# Mutating an antibody Fv against acyl carrier protein

A lone phenylalanine, flanked by a leucine and a glutamate, stands out in a largely acidic site on bacterial acyl carrier protein, the target of this antibody Fv. All structures and binding effects described here are computed predictions, not measurements.

Target sequence: MDKNQINQEVTDLLVKLFELDAADITPESRLYEDLELDSIDAVDMVVHLQKRTGKKIRPEMFRSVRTVQDVVDAVEQLIHEG

Starting design: VH: QVQLQQPGSELVRPGASVKLSCKASGYTLTKALIHWVKQRPGQGLEWIGNIRGSDGKINYNEKFKRKATLTVDTSSNTAYMELSSLTSEDSAVYFCTVRRSVYWGQGTSVTVSS VL: DVVMTQTPLSLPVSLGDQASISCRSSQSVVDDLGITLLHWYLQKPGQSPKLLIYKASNRLSGVPDRFSGSGSGTDFTLKISRVEAEDLGVYFCSQSRQDPHTFGGGTKLEIK

The predicted pose of the binder on its target:
Amino acid sequence: MDKNQINQEVTDLLVKLFELDAADITPESRLYEDLELDSIDAVDMVVHLQKRTGKKIRPEMFRSVRTVQDVVDAVEQLIHEG
Amino acid sequence: QVQLQQPGSELVRPGASVKLSCKASGYTLTKALIHWVKQRPGQGLEWIGNIRGSDGKINYNEKFKRKATLTVDTSSNTAYMELSSLTSEDSAVYFCTVRRSVYWGQGTSVTVSS
Amino acid sequence: DVVMTQTPLSLPVSLGDQASISCRSSQSVVDDLGITLLHWYLQKPGQSPKLLIYKASNRLSGVPDRFSGSGSGTDFTLKISRVEAEDLGVYFCSQSRQDPHTFGGGTKLEIK
Repeated sequence: MDKNQINQEVTDLLVKLFELDAADITPESRLYEDLELDSIDAVDMVVHLQKRTGKKIRPEMFRSVRTVQDVVDAVEQLIHEG
Repeated sequence: QVQLQQPGSELVRPGASVKLSCKASGYTLTKALIHWVKQRPGQGLEWIGNIRGSDGKINYNEKFKRKATLTVDTSSNTAYMELSSLTSEDSAVYFCTVRRSVYWGQGTSVTVSS
Repeated sequence: DVVMTQTPLSLPVSLGDQASISCRSSQSVVDDLGITLLHWYLQKPGQSPKLLIYKASNRLSGVPDRFSGSGSGTDFTLKISRVEAEDLGVYFCSQSRQDPHTFGGGTKLEIK
């Protein structure tokens, strides 16, 4: 799975989980400030990413996640660890 | 701080149309998915449909497809629902809601009187 | 359409009682991503519905921890551990799994 495929999967997840418009999601979009997610939404996103990757997501992997690109990078790291 | 302003009431005649407004403050409708919900006295809630502020794309409940027309004016940050060919069955309170039902207008009571 | 059936229709209680409200859907409200799109609202007289619980079990910020949601697939429960006067009103469940979104018929929580 290449980085473009990962980006599309993350975008689709955000649209479906949070009723977002795909056109408003960019790599620079900030999860809290721009997409209006809260801490519970972040937990939902993490739970979903674990289901899709089959990998346990450790909290420290997402400690610095602020943007959509940060999510994509974290998912890419998870996929390649296995 | 987030408010969805709706008129309190509208009195209309059978067969006429009415255009209900939902003006947002503290929240930008350009990126929002705006839902509309109907509630008749003593009855439950019915989802009418939603409209995406960014491109105007609409999903209707089939029951309301010929009754309601949804629009958004992003320059005034206001969503609209026009109800046509009004009958007594359209007498109800109509709510707008955004951000996954976190923010609601207080509703407009539409009364269709003969 | 997904039919949402709430029971009971009326739930008389004394303050301090535990309350339990059931919501059953005619088909699964879990999407292909595994998200349960089942939500609970309280509507007080003359007010709009207020979201309490979203995605089956998540309390909205500011909702007291005496409210809890549970369930899976088609069978869902809202519990209030100790009913307070501010909890009185009509409770609705809803699903957003598929269009049209649909609501349960409501459960009126009222004093005995």

Numbering is sequential along each chain rather than following an antibody convention. Each step mutates the running best, initially the starting design.

## 1. Light-chain Asp32Asn

Light-chain Asp32, in CDR-L1, forms a salt bridge with target Lys16. What Asp32Asn produces is weaker predicted binding.

The variant cannot be placed reliably on the target. Asparagine keeps the size but removes the charge, so lost attraction to Lys16 is a plausible cause. The mutation is dropped.

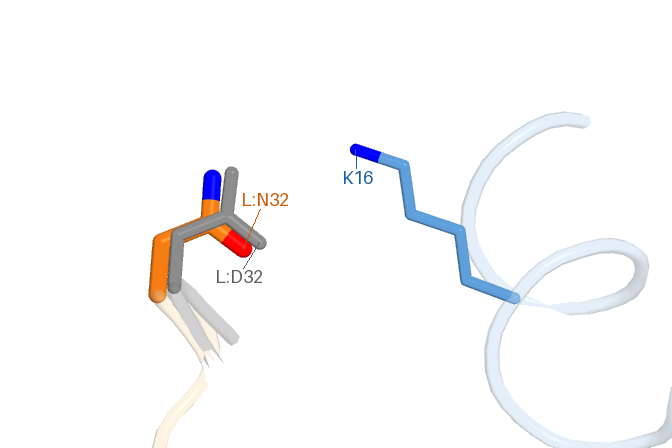
Light-chain Asp32Asn, overlaid on the earlier pose near target Lys16, with the old side chain gray, the new one orange and target residues blue. Throughout, dashed lines are the polar contacts of just the one model drawn; the discussion ignores those that don't recur across predictions.

## 2. Light-chain Leu33His

Light-chain Leu33 rests against target Lys16, and its backbone hydrogen-bonds to target His48. For Leu33His, the predicted outcome is a loss of affinity.

No dependable binding geometry emerges, so contacts cannot explain the result. Perhaps a polar ring fits less well than leucine, which stays.

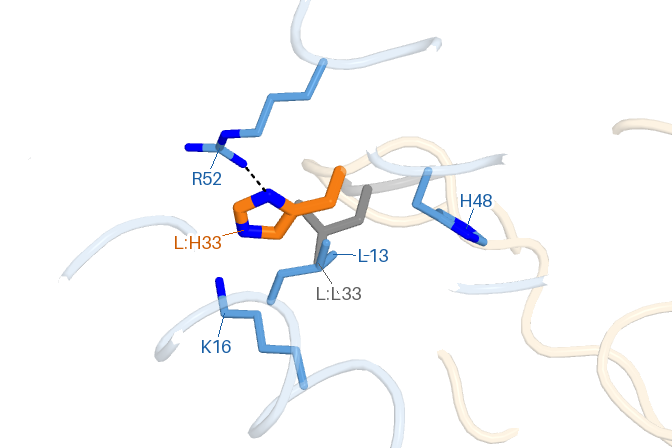
Light-chain Leu33His with target Leu13, Lys16, His48 and Arg52.

## 3. Heavy-chain Asp55Asn; light-chain Lys55Trp and Arg97Leu

Heavy-chain Asp55 (CDR-H2) sits near the like-charged target Asp21. Light-chain Lys55 (CDR-L2) hydrogen-bonds to the target Leu17 backbone and pairs with target Asp44, while light-chain Arg97 (CDR-L3) makes no lasting contact. With these mutations, the binder is expected to bind far more avidly, and it becomes the running best.

Heavy-chain Asn55 hydrogen-bonds to Asp21, light-chain Trp55 lies against Leu17 and Asp44, and light-chain Tyr54 gains a hydrogen bond to Asp44. Heavy-chain Tyr27 and Ser54 lose their contacts. Relieved repulsion and broader packing probably help, though no mutation can be credited individually.

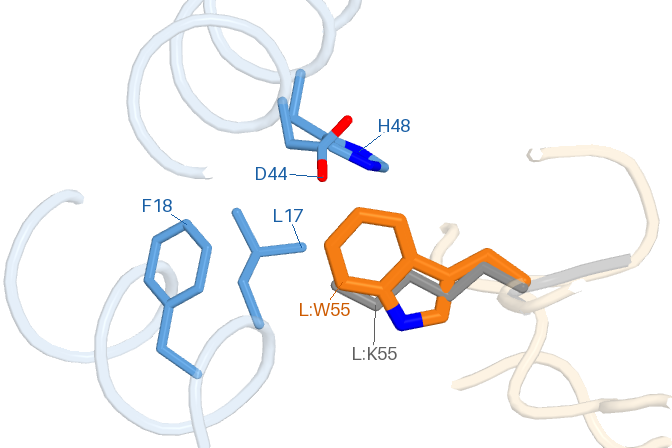
Light-chain Lys55Trp near target Leu17, Phe18, Asp44 and His48, with the old binder overlaid on the new pose.

## 4. Light-chain Leu37Phe

Light-chain Leu37, in CDR-L1, has no consistent contact with the target. With Leu37Phe, the modelled binder grips the target better.

The ring meets target Lys16, suggesting that it reaches lysine's hydrocarbon stem where leucine falls short. The light-chain Asp32 backbone gains a hydrogen bond to target Arg52, while heavy-chain Arg100 loses one to the target Phe18 backbone. The mutation is carried forward.

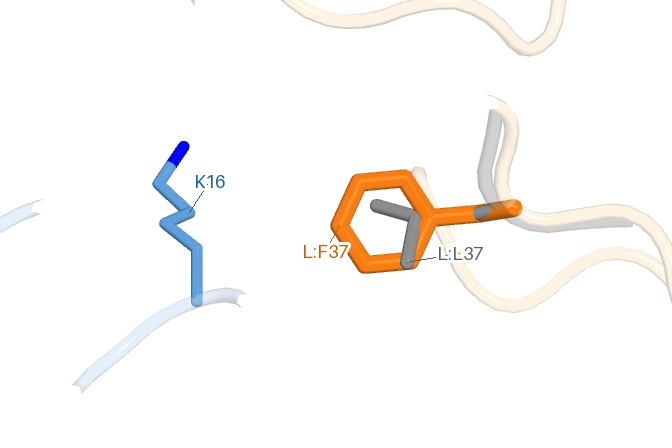
Light-chain Leu37Phe with target Lys16.

## 5. Heavy-chain Arg52Trp

Heavy-chain Arg52, in CDR-H2, hydrogen-bonds to the target backbone at Glu19 and Leu20 and leans on target Asp21. What Arg52Trp produces is much weaker predicted binding.

Tryptophan touches the same residues but makes neither bond. Packing apparently cannot replace arginine's hydrogen bonding, even though heavy-chain Ser54 and Arg100 regain bonds. Arginine stays.

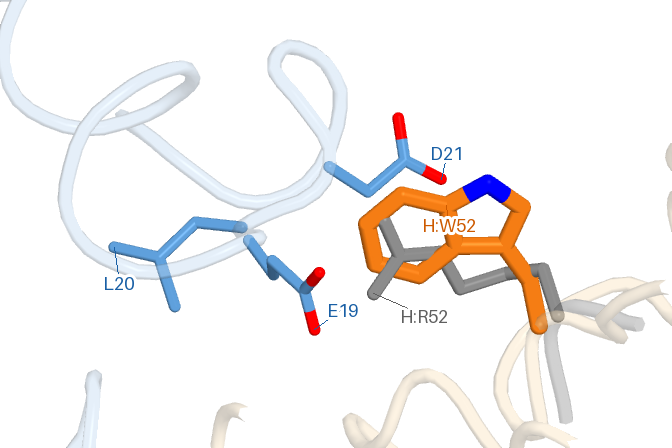
Heavy-chain Arg52Trp with target Glu19, Leu20 and Asp21.

## 6. Heavy-chain Arg52Lys and Arg100Ile; light-chain Gly34Tyr

Heavy-chain Arg52 holds the target backbone, while heavy-chain Arg100 (CDR-H3) lies along target Phe18 and Glu19 and pairs with target Asp41. The light-chain Gly34 backbone (CDR-L1) hydrogen-bonds to target Lys51. For this combination, the predicted outcome is a large loss of affinity.

The variant's placement is uncertain, and it is set aside. Removing arginines from an acidic interface is a likely cause, although the effects cannot be separated here.

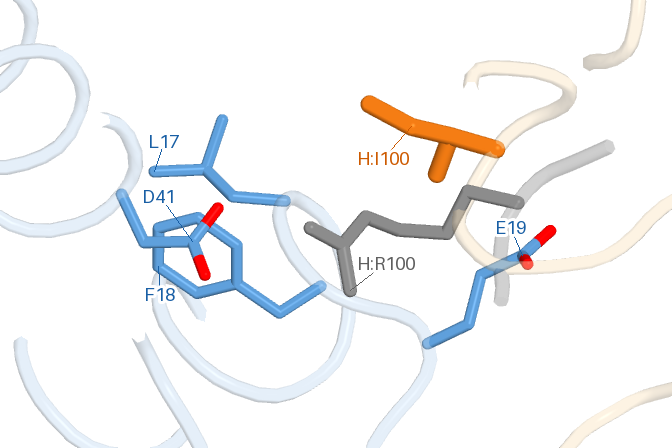
Heavy-chain Arg100Ile with target Leu17, Phe18, Glu19 and Asp41.

## 7. Heavy-chain Lys31Tyr; light-chain Asp31Asn and Phe37Arg

Heavy-chain Lys31 (CDR-H1) hydrogen-bonds to the target Asp34 backbone. Light-chain Asp31 and Phe37 engage target Lys16 by salt bridge and packing, respectively. With these mutations, the binder is expected to bind less avidly.

Heavy-chain Tyr31 touches target Asp24. Light-chain Arg37 bonds to the Lys16 backbone and pairs with target Glu19, but light-chain Asn31 only grazes Lys16. A looser hold on that lysine's side chain may outweigh the new contacts. None of the mutations is kept.

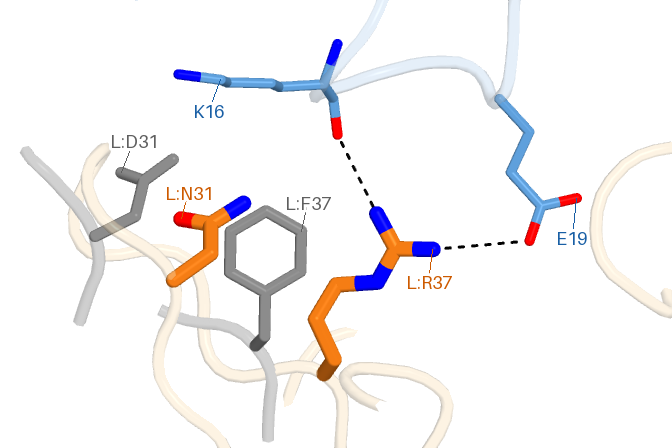
Light-chain Phe37Arg and Asp31Asn with target Lys16 and Glu19.

## 8. Heavy-chain Arg52Trp and Arg100Lys; light-chain Leu33Lys

Both heavy-chain arginines engage the stretch around target Glu19, and light-chain Leu33 now nestles among target Asp12, Lys16 and Arg52. With these mutations, the modelled binder grips the target far worse.

Light-chain Lys33 finds a salt bridge with target Glu9, but heavy-chain Trp52 lacks the backbone bonds and heavy-chain Lys100 misses target Asp41. Judging from step 5, the tryptophan alone could explain a large loss. The running best stands.

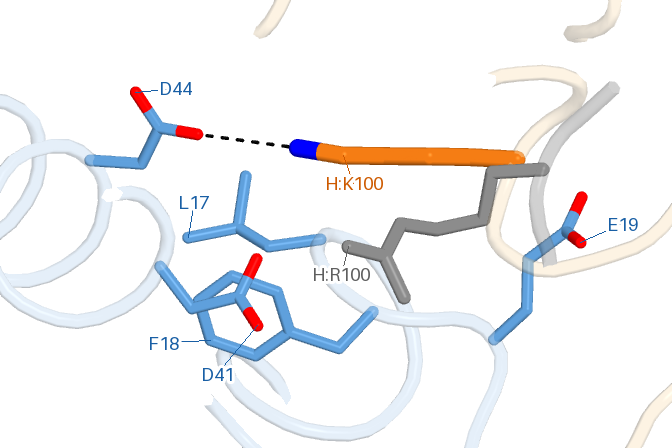
Heavy-chain Arg100Lys with target Leu17, Phe18, Glu19, Asp41 and Asp44.

## 9. Heavy-chain Lys31Phe; light-chain Leu33Glu and Trp55Lys

Heavy-chain Lys31 bonds to the target Asp34 backbone, light-chain Leu33 touches target Asp12, Lys16 and Arg52, and light-chain Trp55 covers target Leu17 and Asp44. What these mutations produce is much weaker computed binding.

Light-chain Glu33 forms salt bridges with target Lys16 and Arg52, light-chain Lys55 contacts only Leu17, and heavy-chain Phe31 meets target Asp24. Elsewhere, light-chain Phe37 leaves Lys16 and heavy-chain Arg99 loses its bridge to target Asp38. The new charge pairs seemingly cannot repay these losses, and the variant is dropped.

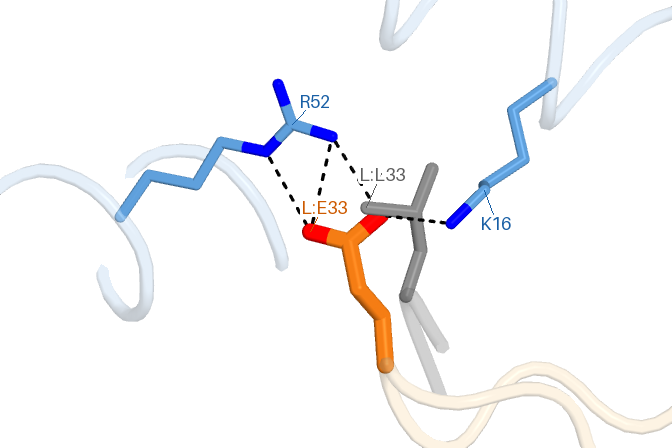
Light-chain Leu33Glu near target Lys16 and Arg52, with the old binder overlaid on the new pose.

## 10. Heavy-chain Arg99His; light-chain Asp31Glu and Tyr54His

Heavy-chain Arg99 (CDR-H3) forms salt bridges with target Asp38 and Asp41. Light-chain Asp31 pairs with target Lys16, and light-chain Tyr54, a framework residue, both touches and hydrogen-bonds to target Asp44. The predicted outcome for this set is a large loss of affinity.

Light-chain Glu31 preserves its salt bridge, but heavy-chain His99 offers only a hydrogen bond to Asp41. Light-chain His54 still bonds to Asp44, though neither it nor light-chain Trp55 packs there. The shorter, mostly neutral histidines plausibly sacrifice both charge and coverage. Nothing is carried forward.

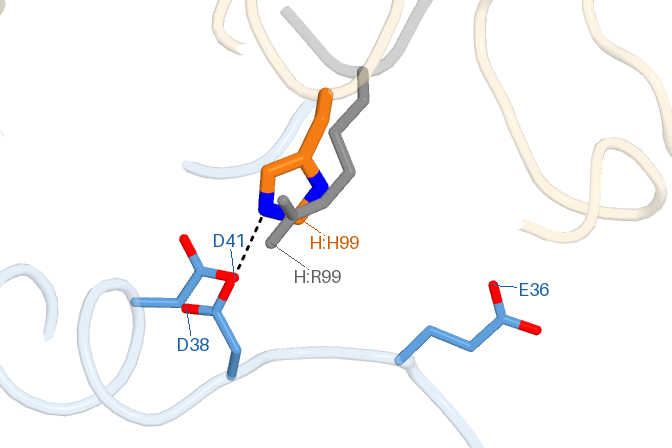
Heavy-chain Arg99His with target Glu36, Asp38 and Asp41.

## 11. Heavy-chain Arg99Gln and Arg100Gln; light-chain Asn58Asp

These heavy-chain arginines share target Asp41, and light-chain Asn58 (CDR-L2) hydrogen-bonds to target Asp44. With all three replaced, the binder is expected to bind far less avidly.

Heavy-chain Gln99 merely brushes target Asp38, while heavy-chain Gln100 stays against target Phe18 and Glu19 without a salt bridge. Light-chain Asp58 puts negative charge beside Asp44. Lost attraction and added repulsion probably combine, and the variant is discarded.

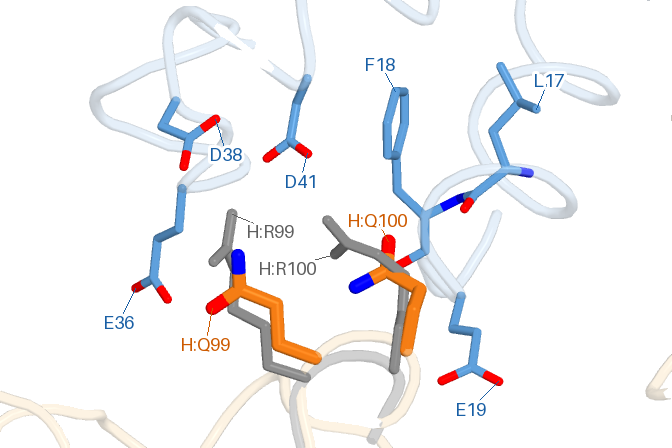
Heavy-chain Arg99Gln and Arg100Gln with target Phe18, Glu19, Asp38 and Asp41.

## 12. Heavy-chain Arg100Lys

Heavy-chain Arg100, which spans target Phe18, Glu19 and Asp41, now changes alone. With Arg100Lys, the modelled binder grips the target far worse.

Lysine keeps the packing and adds hydrogen bonds at target Leu17 and Glu19, but loses the Asp41 salt bridge. Light-chain Asn58 also releases target Asp44. Positive charge alone appears insufficient, perhaps because reaching Asp41 takes arginine's longer, forked side chain. Arginine is retained.

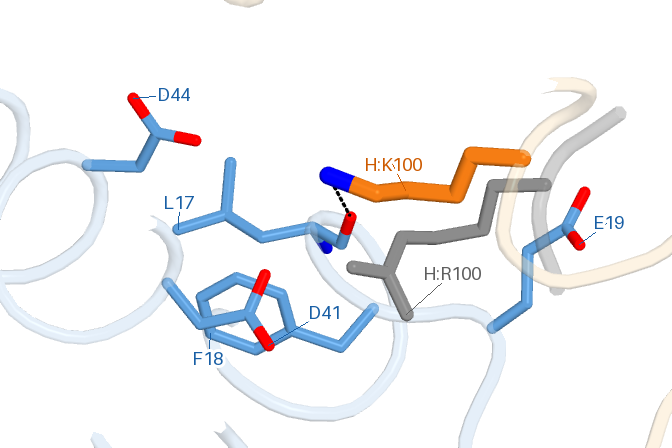
Heavy-chain Arg100Lys with target Leu17, Phe18, Glu19, Asp41 and Asp44.

## 13. Heavy-chain Arg99Ile; light-chain Tyr54Met and Asn58Gln

Heavy-chain Arg99 pairs with target Asp38 and Asp41, while light-chain Tyr54 and Asn58 hydrogen-bond to target Asp44. What these mutations produce is much weaker predicted binding.

Heavy-chain Ile99 and light-chain Met54 make no sustained contact, and light-chain Gln58 only skims target Val43, Asp44 and Val47. Nonpolar side chains are poor partners for carboxylates, which likely contributes. The running best is unchanged.

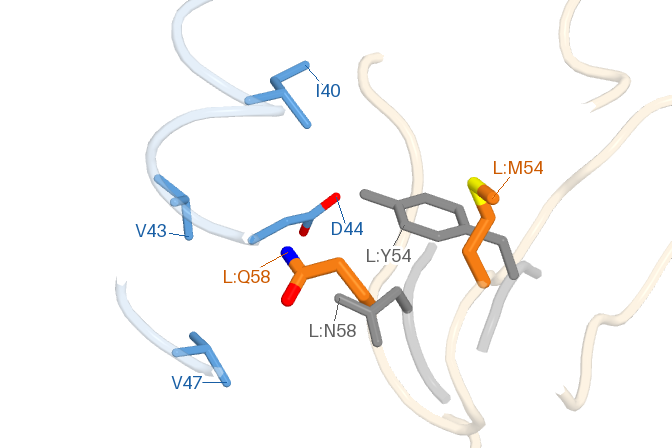
Light-chain Asn58Gln and Tyr54Met with target Ile40, Val43, Asp44 and Val47.

## 14. Light-chain Gly34Tyr

Light-chain Gly34 hydrogen-bonds through its backbone to target Lys51. For Gly34Tyr, the predicted outcome is essentially no change in affinity.

Tyrosine trades that bond for packing against target Arg52, apparently an even exchange, and is not adopted. This points toward the arginine mutations as the source of the loss in step 6.

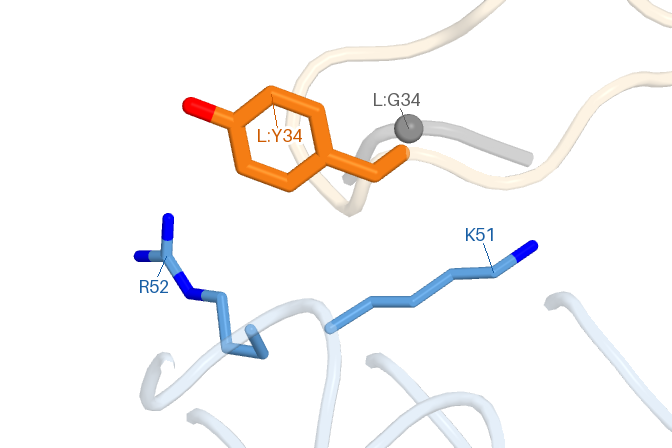
Light-chain Gly34Tyr with target Lys51 and Arg52.

## 15. Heavy-chain Arg100Asn

Heavy-chain Arg100 rests on target Phe18 and Glu19 while pairing with target Asp41. With Arg100Asn, the binder is expected to bind far less avidly.

Asparagine hydrogen-bonds at target Leu17 and Glu19 but loses Phe18 and Asp41, and is not kept. Lysine and glutamine also miss Asp41, making that salt bridge the likeliest common factor.

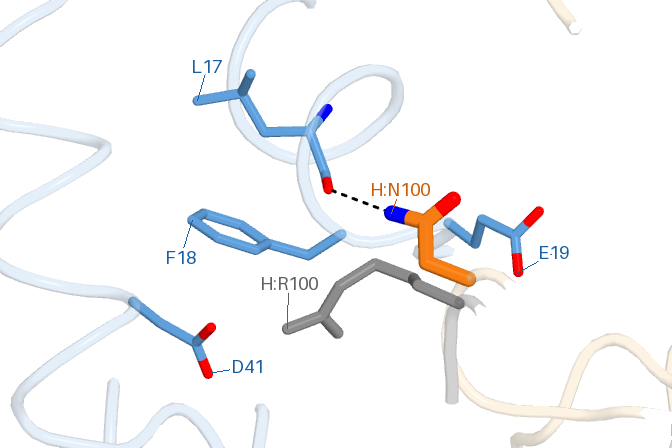
Heavy-chain Arg100Asn with target Leu17, Phe18, Glu19 and Asp41.

## What this target wants

The best design comes from step 4 and is predicted to bind far better than the start. It carries heavy-chain Asp55Asn and light-chain Leu37Phe, Lys55Trp and Arg97Leu.

Final design: VH: QVQLQQPGSELVRPGASVKLSCKASGYTLTKALIHWVKQRPGQGLEWIGNIRGSNGKINYNEKFKRKATLTVDTSSNTAYMELSSLTSEDSAVYFCTVRRSVYWGQGTSVTVSS VL: DVVMTQTPLSLPVSLGDQASISCRSSQSVVDDLGITFLHWYLQKPGQSPKLLIYWASNRLSGVPDRFSGSGSGTDFTLKISRVEAEDLGVYFCSQSLQDPHTFGGGTKLEIK

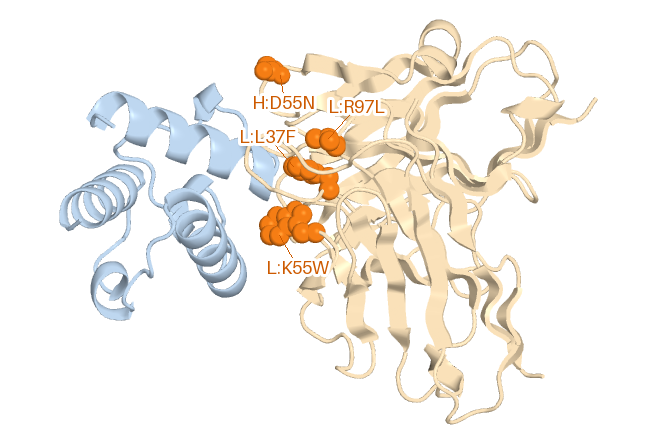
The final complex, with the target pale blue, the binder pale orange and side chains that differ from the start as orange spheres.

On the heavy chain, the predictions favor arginine at position 52, bonding to the target backbone at Glu19 and Leu20, and at position 100, linking target Phe18 and Asp41. They also favor Arg99 opposite target Asp38 and Asp41, although it changes only alongside other residues.

On the light chain, they favor Asp32, Leu33 and Phe37 in the loop facing target Lys16. Evidence from combined mutations supports an acid at position 31, Trp55 over target Leu17, and the hydrogen-bond donors Tyr54 and Asn58 at target Asp44. Position 34 tolerates tyrosine.

The predictions argue against replacing the interface arginines, even with lysine at heavy-chain position 100. More tentatively, they discourage placing acids beside target Asp21 or Asp44, or giving up established packing for new salt bridges.